Substitutions in a nanobody designed against a bacterial acyl-CoA-binding protein

The nanobody covers a mostly helical surface of a bacterial acyl-CoA-binding protein, where aromatic and aliphatic side chains lie among lysines, an asparagine and a loop arginine. Plausible as they may seem, the structures and binding effects described here are all computed, not measured.

Target sequence: MSDLQARFEEAVAQSKTLPERPDNFTLLRIYALFKQGTEGDVSGTRPGMTDFVGRAKFDAWEMLKGKSKEEAQEAYVALVDELKG

Starting nanobody: QVQLVESGGGLVQAGGSLRLSCAASGFTDNVFASGWYRQAPGKQRELVAAILFDGSTYYGDSVKGRFTISRGNAKNTVYLQMNSLSVEDTAVYYCARYGLGIAEDGGLAVTYYWGQGTQVTVSS

The two are predicted to dock like this:
């Protein structure tokens, strides 16, 4: 297990115990960084208009297209560290 | 605990208007979206309208132009203004609220809350 992978896994665990609930924009960014860091670039088709939650998730992930898994994992760790205070 | 209570339903003549209200209580989470769904006898529940936290709105094709969803600033109240009603709008209307959180795997969790529904009956 790489050092980054270990830090990423720890940050994932810590994200569940944040002292304050992040706002909706931050929650979508946490999700997007998690998806990019685990699966890479966005795949599949953009959800239909009535699946507005799915569309928001897809669009947030799509904004990170081109970022490597490692870069996304580093950003995820940094974001969770900031939210921990 | 969390409650959503619909009001404003009832009997109305075709061509008329109604305004539905949804009052939320017991919520401490950020509201991602609020919406109205309806279910007529023998049909599947369908999206009527939704309003997201950023103010974006969505409407079902059959109600677009006739219905307007809006949100009051105080205490998580959501409204559905229904104009030009027809017998096809007869249904039980349900208020829904969507919260976001962090899932067990570190992704995104969505929590849905539903009201008990209010009957809207449009007579010819």
């Amino acid at each position: 297990m790489s050092d980054l992978q270990a830090r990423f896994e720890e940050a994932v665990a810590q994200s569940k115990t944040l002292p304050e609930r992040p706002d909706n924009f931050t929650l979508l960014r946490i999700y997007a960084l998690f998806k990019q860091g685990t699966e890479g670039d966005v795949s599949g088709t953009r959800p239909g208009m009535t699946d507005f939650v799915g569309r928001a998730k897809f669009d947030a992930w799509e904004m990170l297209k081109g970022k490597s898994k490692e870069e996304a994992q580093e950003a995820y760790v940094a974001l969770v560290d900031e939210l921990k205070g | 605990q969390v409650q959503l209570v619909e009001s404003g339903g009832g009997l109305v003549q075709a061509g008329g208007s109604l305004r539905l209200s949804c009052a939320a209580s017991g919520f401490t989470d950020n509201v991602f979206a609020s919406g109205w769904y309806r279910q007529a006898p023998g049909k599947q529940r369908e999206l009527v309208a939704a309003i997201l936290f950023d103010g974006s709105t969505y409407y079902g094709d059959s109600v677009k132009g006739r219905f307007t969803i809006s949100r009051g600033n105080a205490k998580n109240t959501v409204y559905l203004q229904m104009n030009s009603l027809s017998v096809e709008d007869t249904a039980v209307y349900y208020c829904a609220r969507y919260g976001l959180g962090i899932a067990e795997d570190g992704g995104l969790a969505v929590t849905y809350y539903w009201g008990q529904g209010t009957q809207v009956t449009v007579s010819s």

Numbering runs sequentially along each chain and follows no antibody scheme. All three of the binder's complementarity-determining loops (CDR1 to CDR3) meet the target. Each variant is made from and compared with the incumbent, the best design so far, which at first is the starting nanobody.

The first substitution, D29S, replaces a CDR1 aspartate that forms a salt bridge with target Arg21. Predicted binding is essentially unchanged, and the incumbent stays. Ser29 makes no lasting contact, but binder Asn30 gains hydrogen bonds to target Arg21 and Asn24, which may offset the missing charge pair.

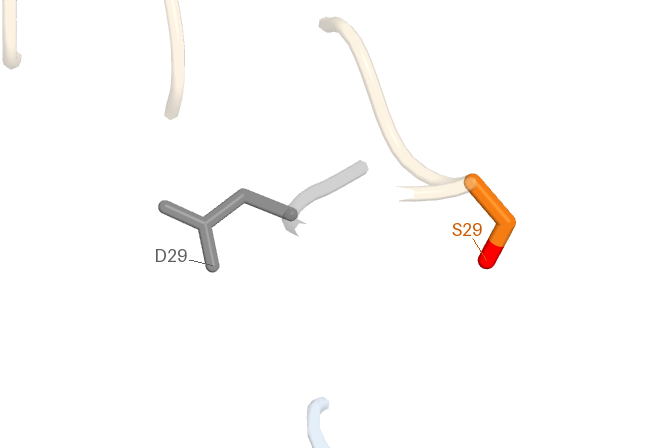
D29S, with the old binder laid onto the new pose, the old side chain gray and the new one orange; target residues, blue in the close-ups, are too distant to be drawn here. These views use one predicted model apiece and draw its polar contacts as dashes; the discussion ignores those that don't recur across predictions.

In CDR2, F53L puts leucine in place of a ring that rests against target Asn24, Phe25 and Leu28. The result is a predicted loss. The variant cannot be placed on the target with confidence, so there are no contacts to explain the decline.

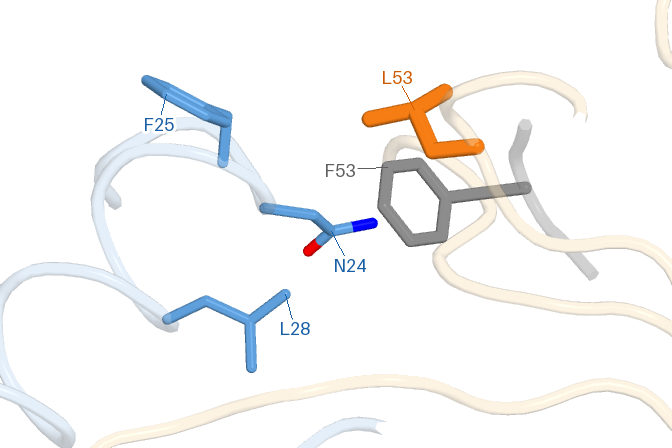
F53L beside target Asn24, Phe25 and Leu28.

F32V shortens a CDR1 side chain that touches target Asn24 and Val53. A large predicted loss follows, and no reliable bound arrangement emerges. Phenylalanine spans two parts of the target that are far apart in sequence, and valine probably lacks the reach to do so.

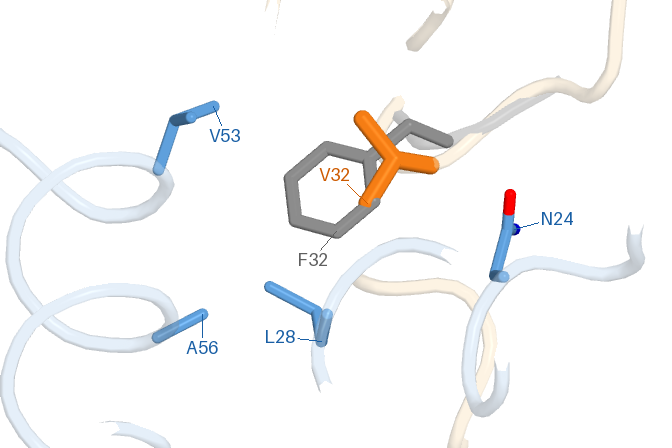
F32V with target Asn24, Leu28, Val53 and Ala56.

Y58V exchanges a CDR2 tyrosine, which lies against target Met49 and Phe52, for valine. This brings a predicted gain, and the variant becomes the incumbent. Val58 keeps both contacts, while in CDR3 Asp105 now meets target Phe34 and the Gly106 backbone hydrogen-bonds to target Tyr76. A compact nonpolar group appears sufficient here and may let the binder settle differently.

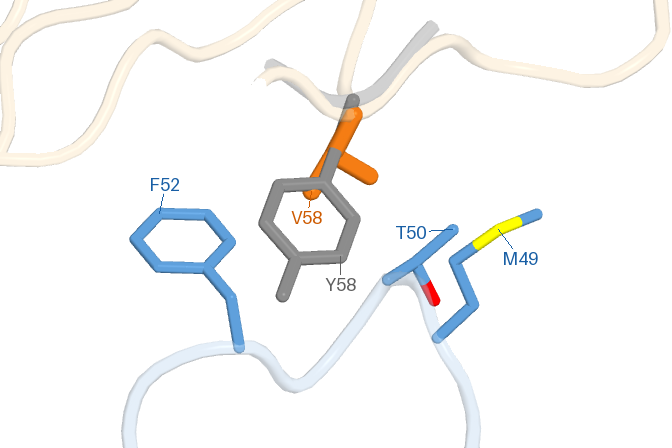
Y58V near target Met49, Thr50 and Phe52.

Binder Leu108, in CDR3, sits against target Leu27, Tyr31 and Lys57, and L108R gives it a longer, positively charged side chain. The predicted loss is large, and the binder's placement becomes uncertain. Arginine plausibly fits poorly in a leucine-sized, largely nonpolar site that already has a lysine beside it.

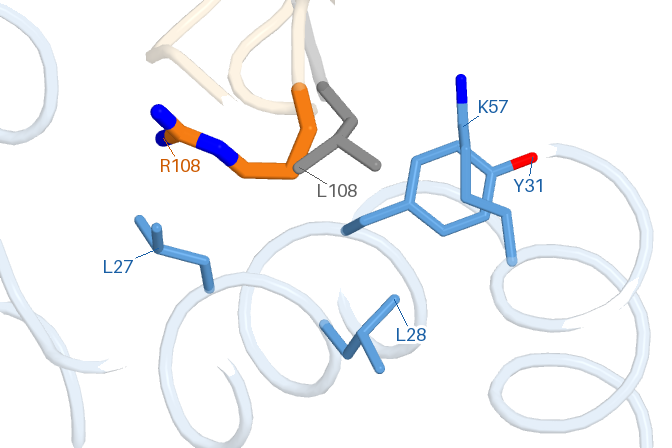
L108R among target Leu27, Leu28, Tyr31 and Lys57.

F53S swaps the CDR2 ring, which in this incumbent touches target Asn24 and Phe25, for a small polar group. There is no appreciable predicted change, and the substitution is not kept. Ser53 hydrogen-bonds to target Asn24, and CDR1 gains hydrogen bonds to target Arg21 and Pro22, while some packing elsewhere lapses. Polar contacts may compensate for the ring in a way that leucine, tried on the earlier incumbent, cannot.

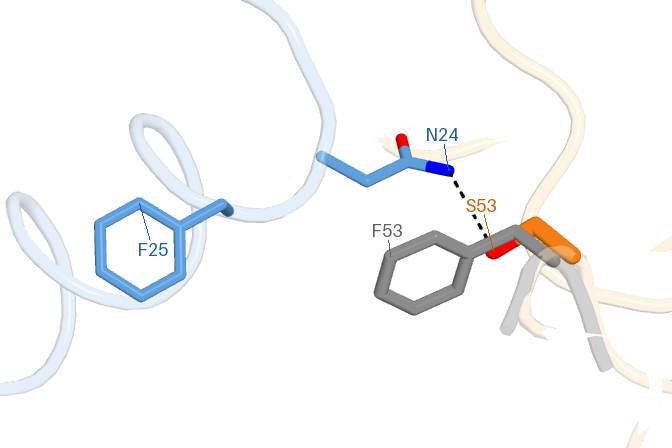
F53S next to target Asn24 and Phe25.

With F32L, the CDR1 phenylalanine between target Asn24 and Val53 becomes a sizeable aliphatic residue. The variant shows a predicted loss. Leu32 holds on to Val53 but not Asn24, and binder Leu100 shifts from target Arg21 and Leu28 toward Asn24. Leucine seems to fill only part of the space occupied by the ring.

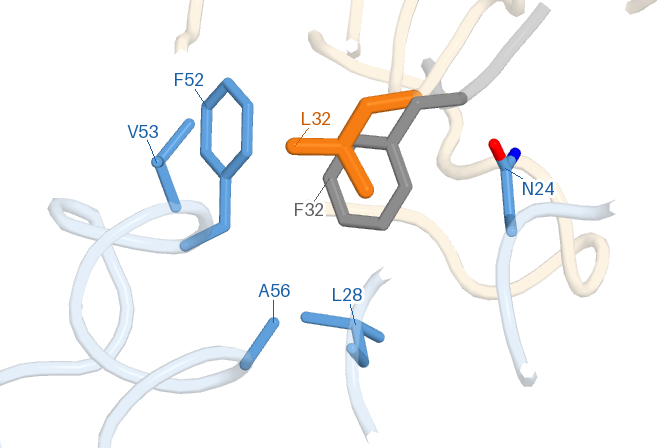
F32L with target Asn24, Leu28, Phe52, Val53 and Ala56.

F32P places proline at the same position, again removing the ring that contacts target Asn24 and Val53. It gives a large predicted loss, with no trustworthy model of the complex. Proline is short, and its constrained backbone may also distort CDR1.

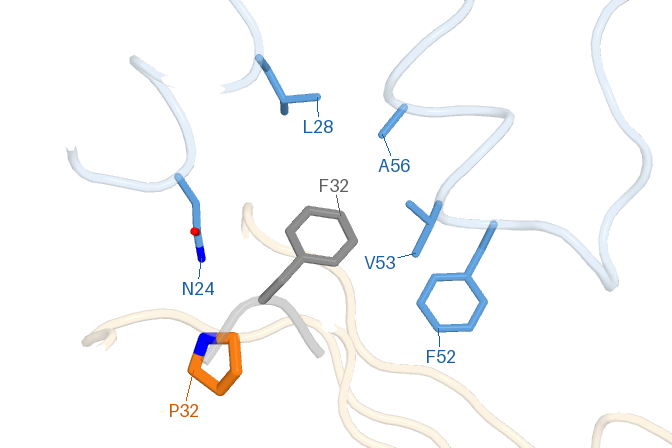
F32P with target Asn24, Leu28, Phe52, Val53 and Ala56.

L108Y introduces an aromatic ring where the CDR3 leucine meets target Leu27, Tyr31 and Lys57. The outcome is a large predicted loss. Tyr108 retains the latter two partners but trades Leu27 for target Leu28, and binder Tyr98 parts from target Val53. Taken with the arginine variant, this suggests that the site suits leucine's size and shape and resists longer, more polar groups.

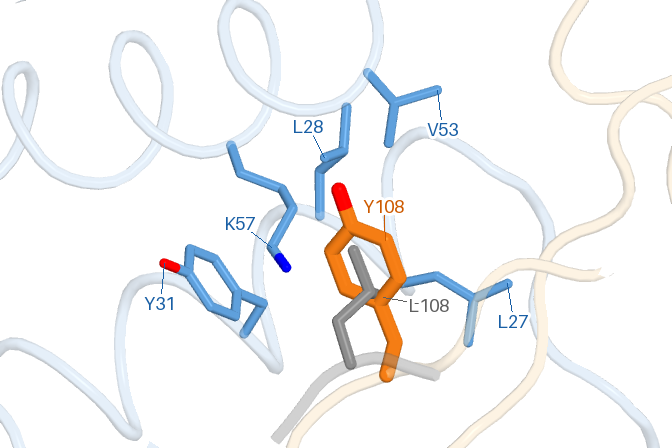
L108Y among target Leu27, Leu28, Tyr31, Val53 and Lys57.

D29Y replaces the CDR1 aspartate, which in this incumbent leans on target Arg21 without a salt bridge. A predicted loss results. Tyr29 still touches the arginine, but CDR3 gives up the contact of Tyr98 with target Val53 and the hydrogen bond from Gly106 to target Tyr76. Since serine is tolerated here, added bulk is a likelier cause than lost charge.

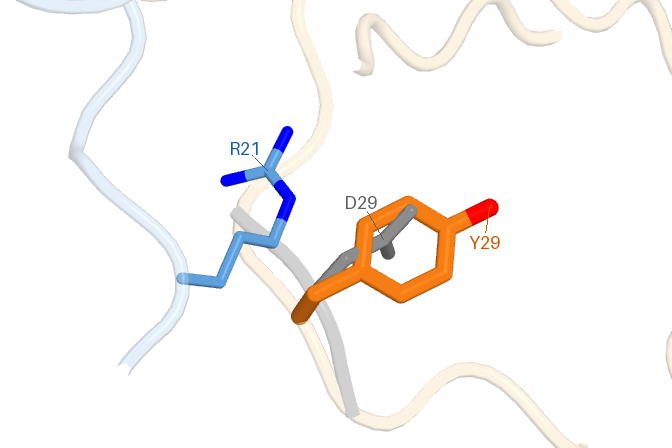
D29Y beside target Arg21.

Y98F removes the hydroxyl from a CDR3 tyrosine that contacts target Phe52 and Val53. Predicted binding stays about level, so the incumbent is retained. Phe98 touches only the former, and several contacts elsewhere lapse as binder Asn30 gains a hydrogen bond to the backbone of target Pro22. The hydroxyl appears dispensable.

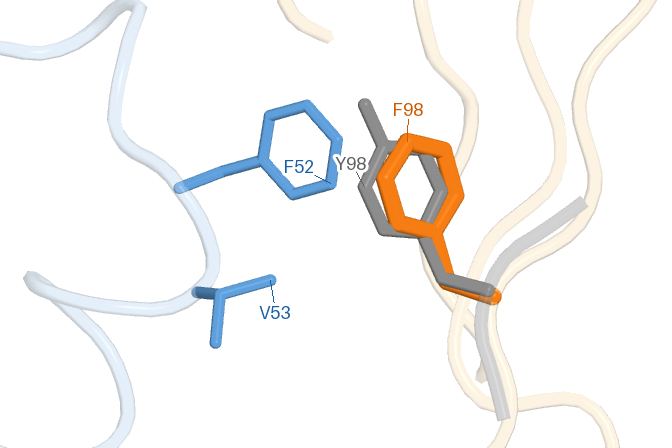
Y98F against target Phe52 and Val53.

Binder Leu100, in CDR3, hydrogen-bonds through its backbone to target Arg21 and rests against target Leu28; L100K turns it into lysine. This produces a large predicted loss and leaves the mode of binding unresolved. A charged group is probably unwelcome at this nonpolar contact, and the nearby arginine may add repulsion.

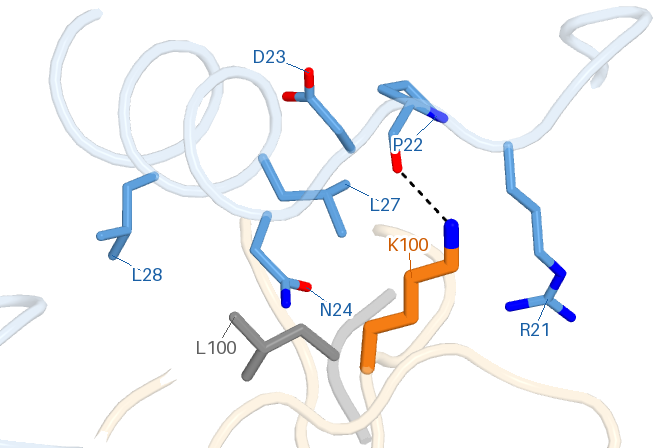
L100K with target Arg21, Pro22, Asp23, Asn24, Leu27 and Leu28.

F32A cuts the CDR1 side chain bridging target Asn24 and Val53 down to a methyl group. The predicted loss is large. Ala32 only grazes Asn24, and binder Asp29 and Leu100 lose their packing against target Arg21 and Leu28, respectively. Leucine costs less here than valine, proline or alanine, consistent with a need for hydrophobic bulk and reach.

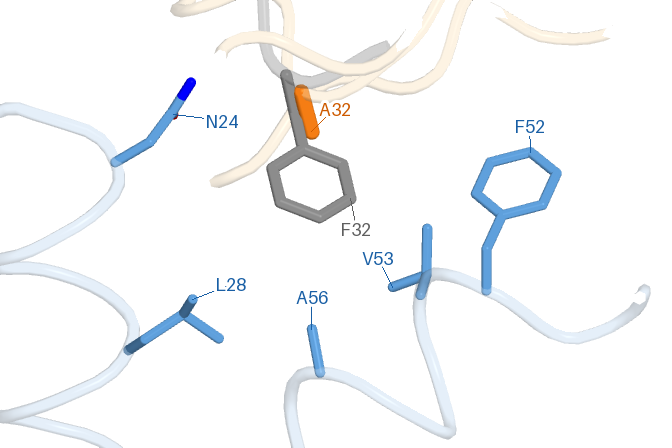
F32A with target Asn24, Leu28, Phe52, Val53 and Ala56.

G99L adds a side chain to a CDR3 glycine that scarcely reaches target Arg21. The variant yields a predicted gain and takes over as incumbent, with Y58V carried along. Leu99 lies against the arginine, binder Phe32 gains target Phe52, and binder Ile102 gains target Ile30. The added packing may outweigh what lapses, namely the contacts of binder Tyr98, Asp105 and Gly106 with target Val53, Phe34 and Tyr76, respectively.

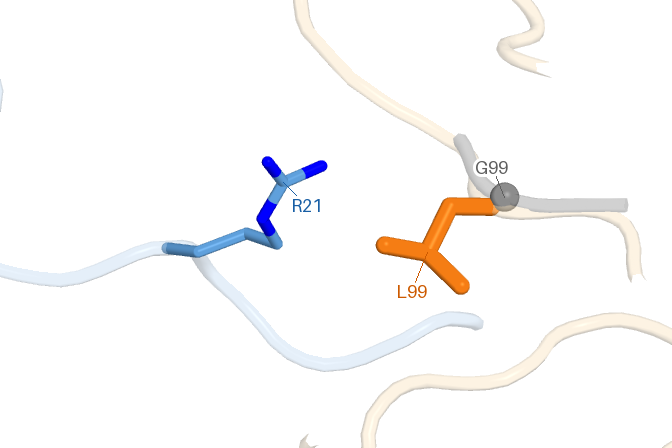
G99L alongside target Arg21.

L100E puts a negative charge at the CDR3 position that touches target Leu28 and bonds through its backbone to target Arg21. It incurs a large predicted loss. Glu100 preserves the backbone bond but leaves Leu28 for target Asn24 and Leu27. With both charges disfavored, leucine's nonpolar character is probably what matters.

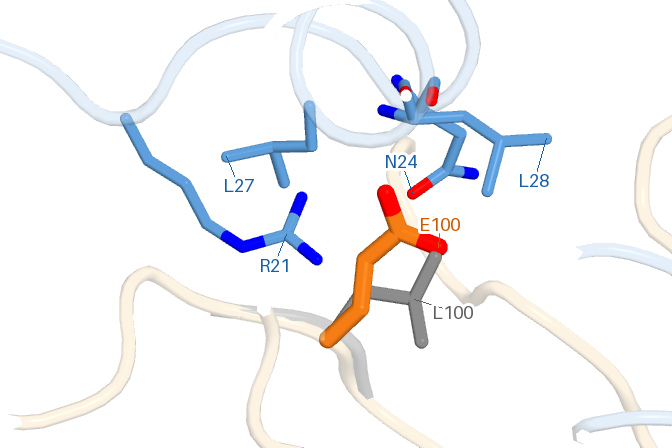
L100E with target Arg21, Asn24, Leu27 and Leu28.

Further along CDR3, G106V places a branched side chain on a glycine that only brushes target Val12, Phe34 and Tyr76. A large predicted loss ensues. Val106 packs against all three, so the contacts alone do not explain the result. Crowding is one possibility, and a loop conformation that needs glycine is another.

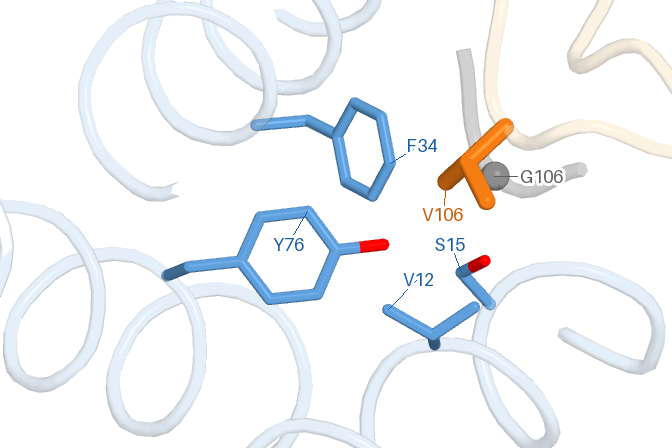
G106V near target Val12, Ser15, Phe34 and Tyr76.

G106A adds just a methyl group to the same glycine, at the fringe of target Val12, Phe34 and Tyr76. The effect is a predicted loss, milder than with valine. Ala106 contacts Phe34, and the rest of the interface is unaltered. A penalty that grows with side-chain size fits either limited room or backbone strain.

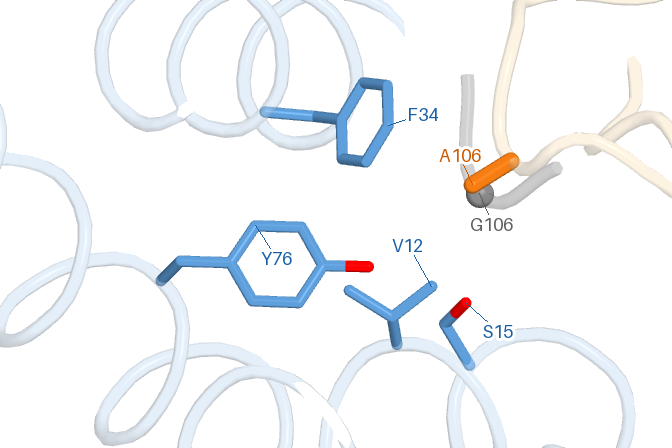
G106A near target Val12, Ser15, Phe34 and Tyr76.

Y98I substitutes a branched aliphatic residue for the CDR3 tyrosine, whose only partner in this incumbent is target Phe52. A predicted gain makes this variant the new incumbent. Ile98 maintains that contact, and binder Val110 now meets target Val53. Because removing the hydroxyl alone makes little difference on an earlier incumbent, the benefit may come from replacing the ring with a more compact shape.

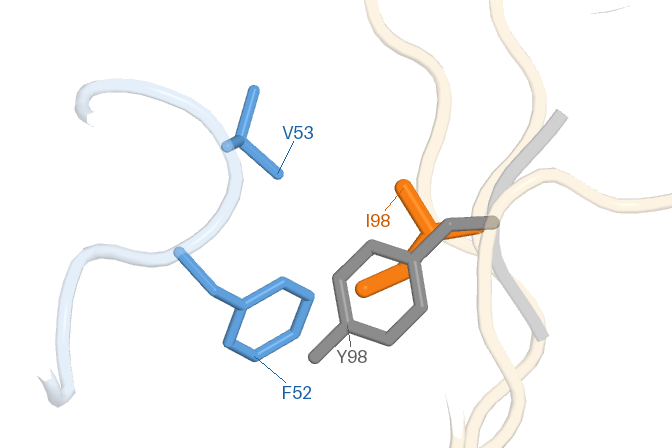
Y98I against target Phe52 and Val53.

The best design overall carries Y58V, G99L and Y98I. It shows a large predicted gain over the starting nanobody, and its interface is modelled with confidence.

Final nanobody: QVQLVESGGGLVQAGGSLRLSCAASGFTDNVFASGWYRQAPGKQRELVAAILFDGSTVYGDSVKGRFTISRGNAKNTVYLQMNSLSVEDTAVYYCARILLGIAEDGGLAVTYYWGQGTQVTVSS

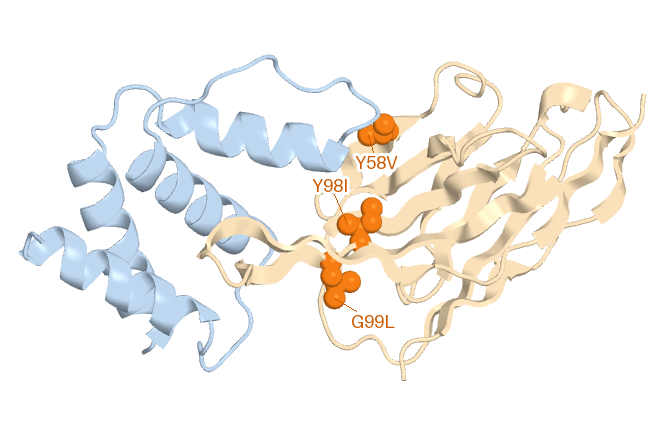
The whole final complex, with the target pale blue, the binder pale orange and the side chains that differ from the start as orange spheres.

Against this target, the predictions favor a largely hydrophobic interface with closely matched side-chain sizes. Target Phe52 is its hub, surrounded by binder Phe32, Ala33, Leu47, Ala50, Leu52, Val58 and Ile98. At binder positions 58 and 98, branched aliphatic residues are preferred to tyrosine, whereas position 32 calls for the full phenylalanine ring, which also reaches target Asn24, Val53 and Ala56. In CDR3, leucine is favored at position 99 near target Arg21, at 100 against target Leu28, and at 108 against target Leu27, Tyr31 and Lys57. The hydrogen bonds involve backbone atoms, joining binder Asn30 and Leu100 to target Arg21, binder Val31 to target Asn24, and binder Glu104 to target Lys16.

The predictions leave some latitude at binder position 29, which accepts serine but not tyrosine in place of aspartate, and at 53, which accepts serine but not leucine in place of phenylalanine. They argue most strongly against shrinking binder Phe32, charging Leu100 or putting a longer, more polar residue at Leu108, and they favor leaving Gly106 without a side chain, even though one there would touch more of the target.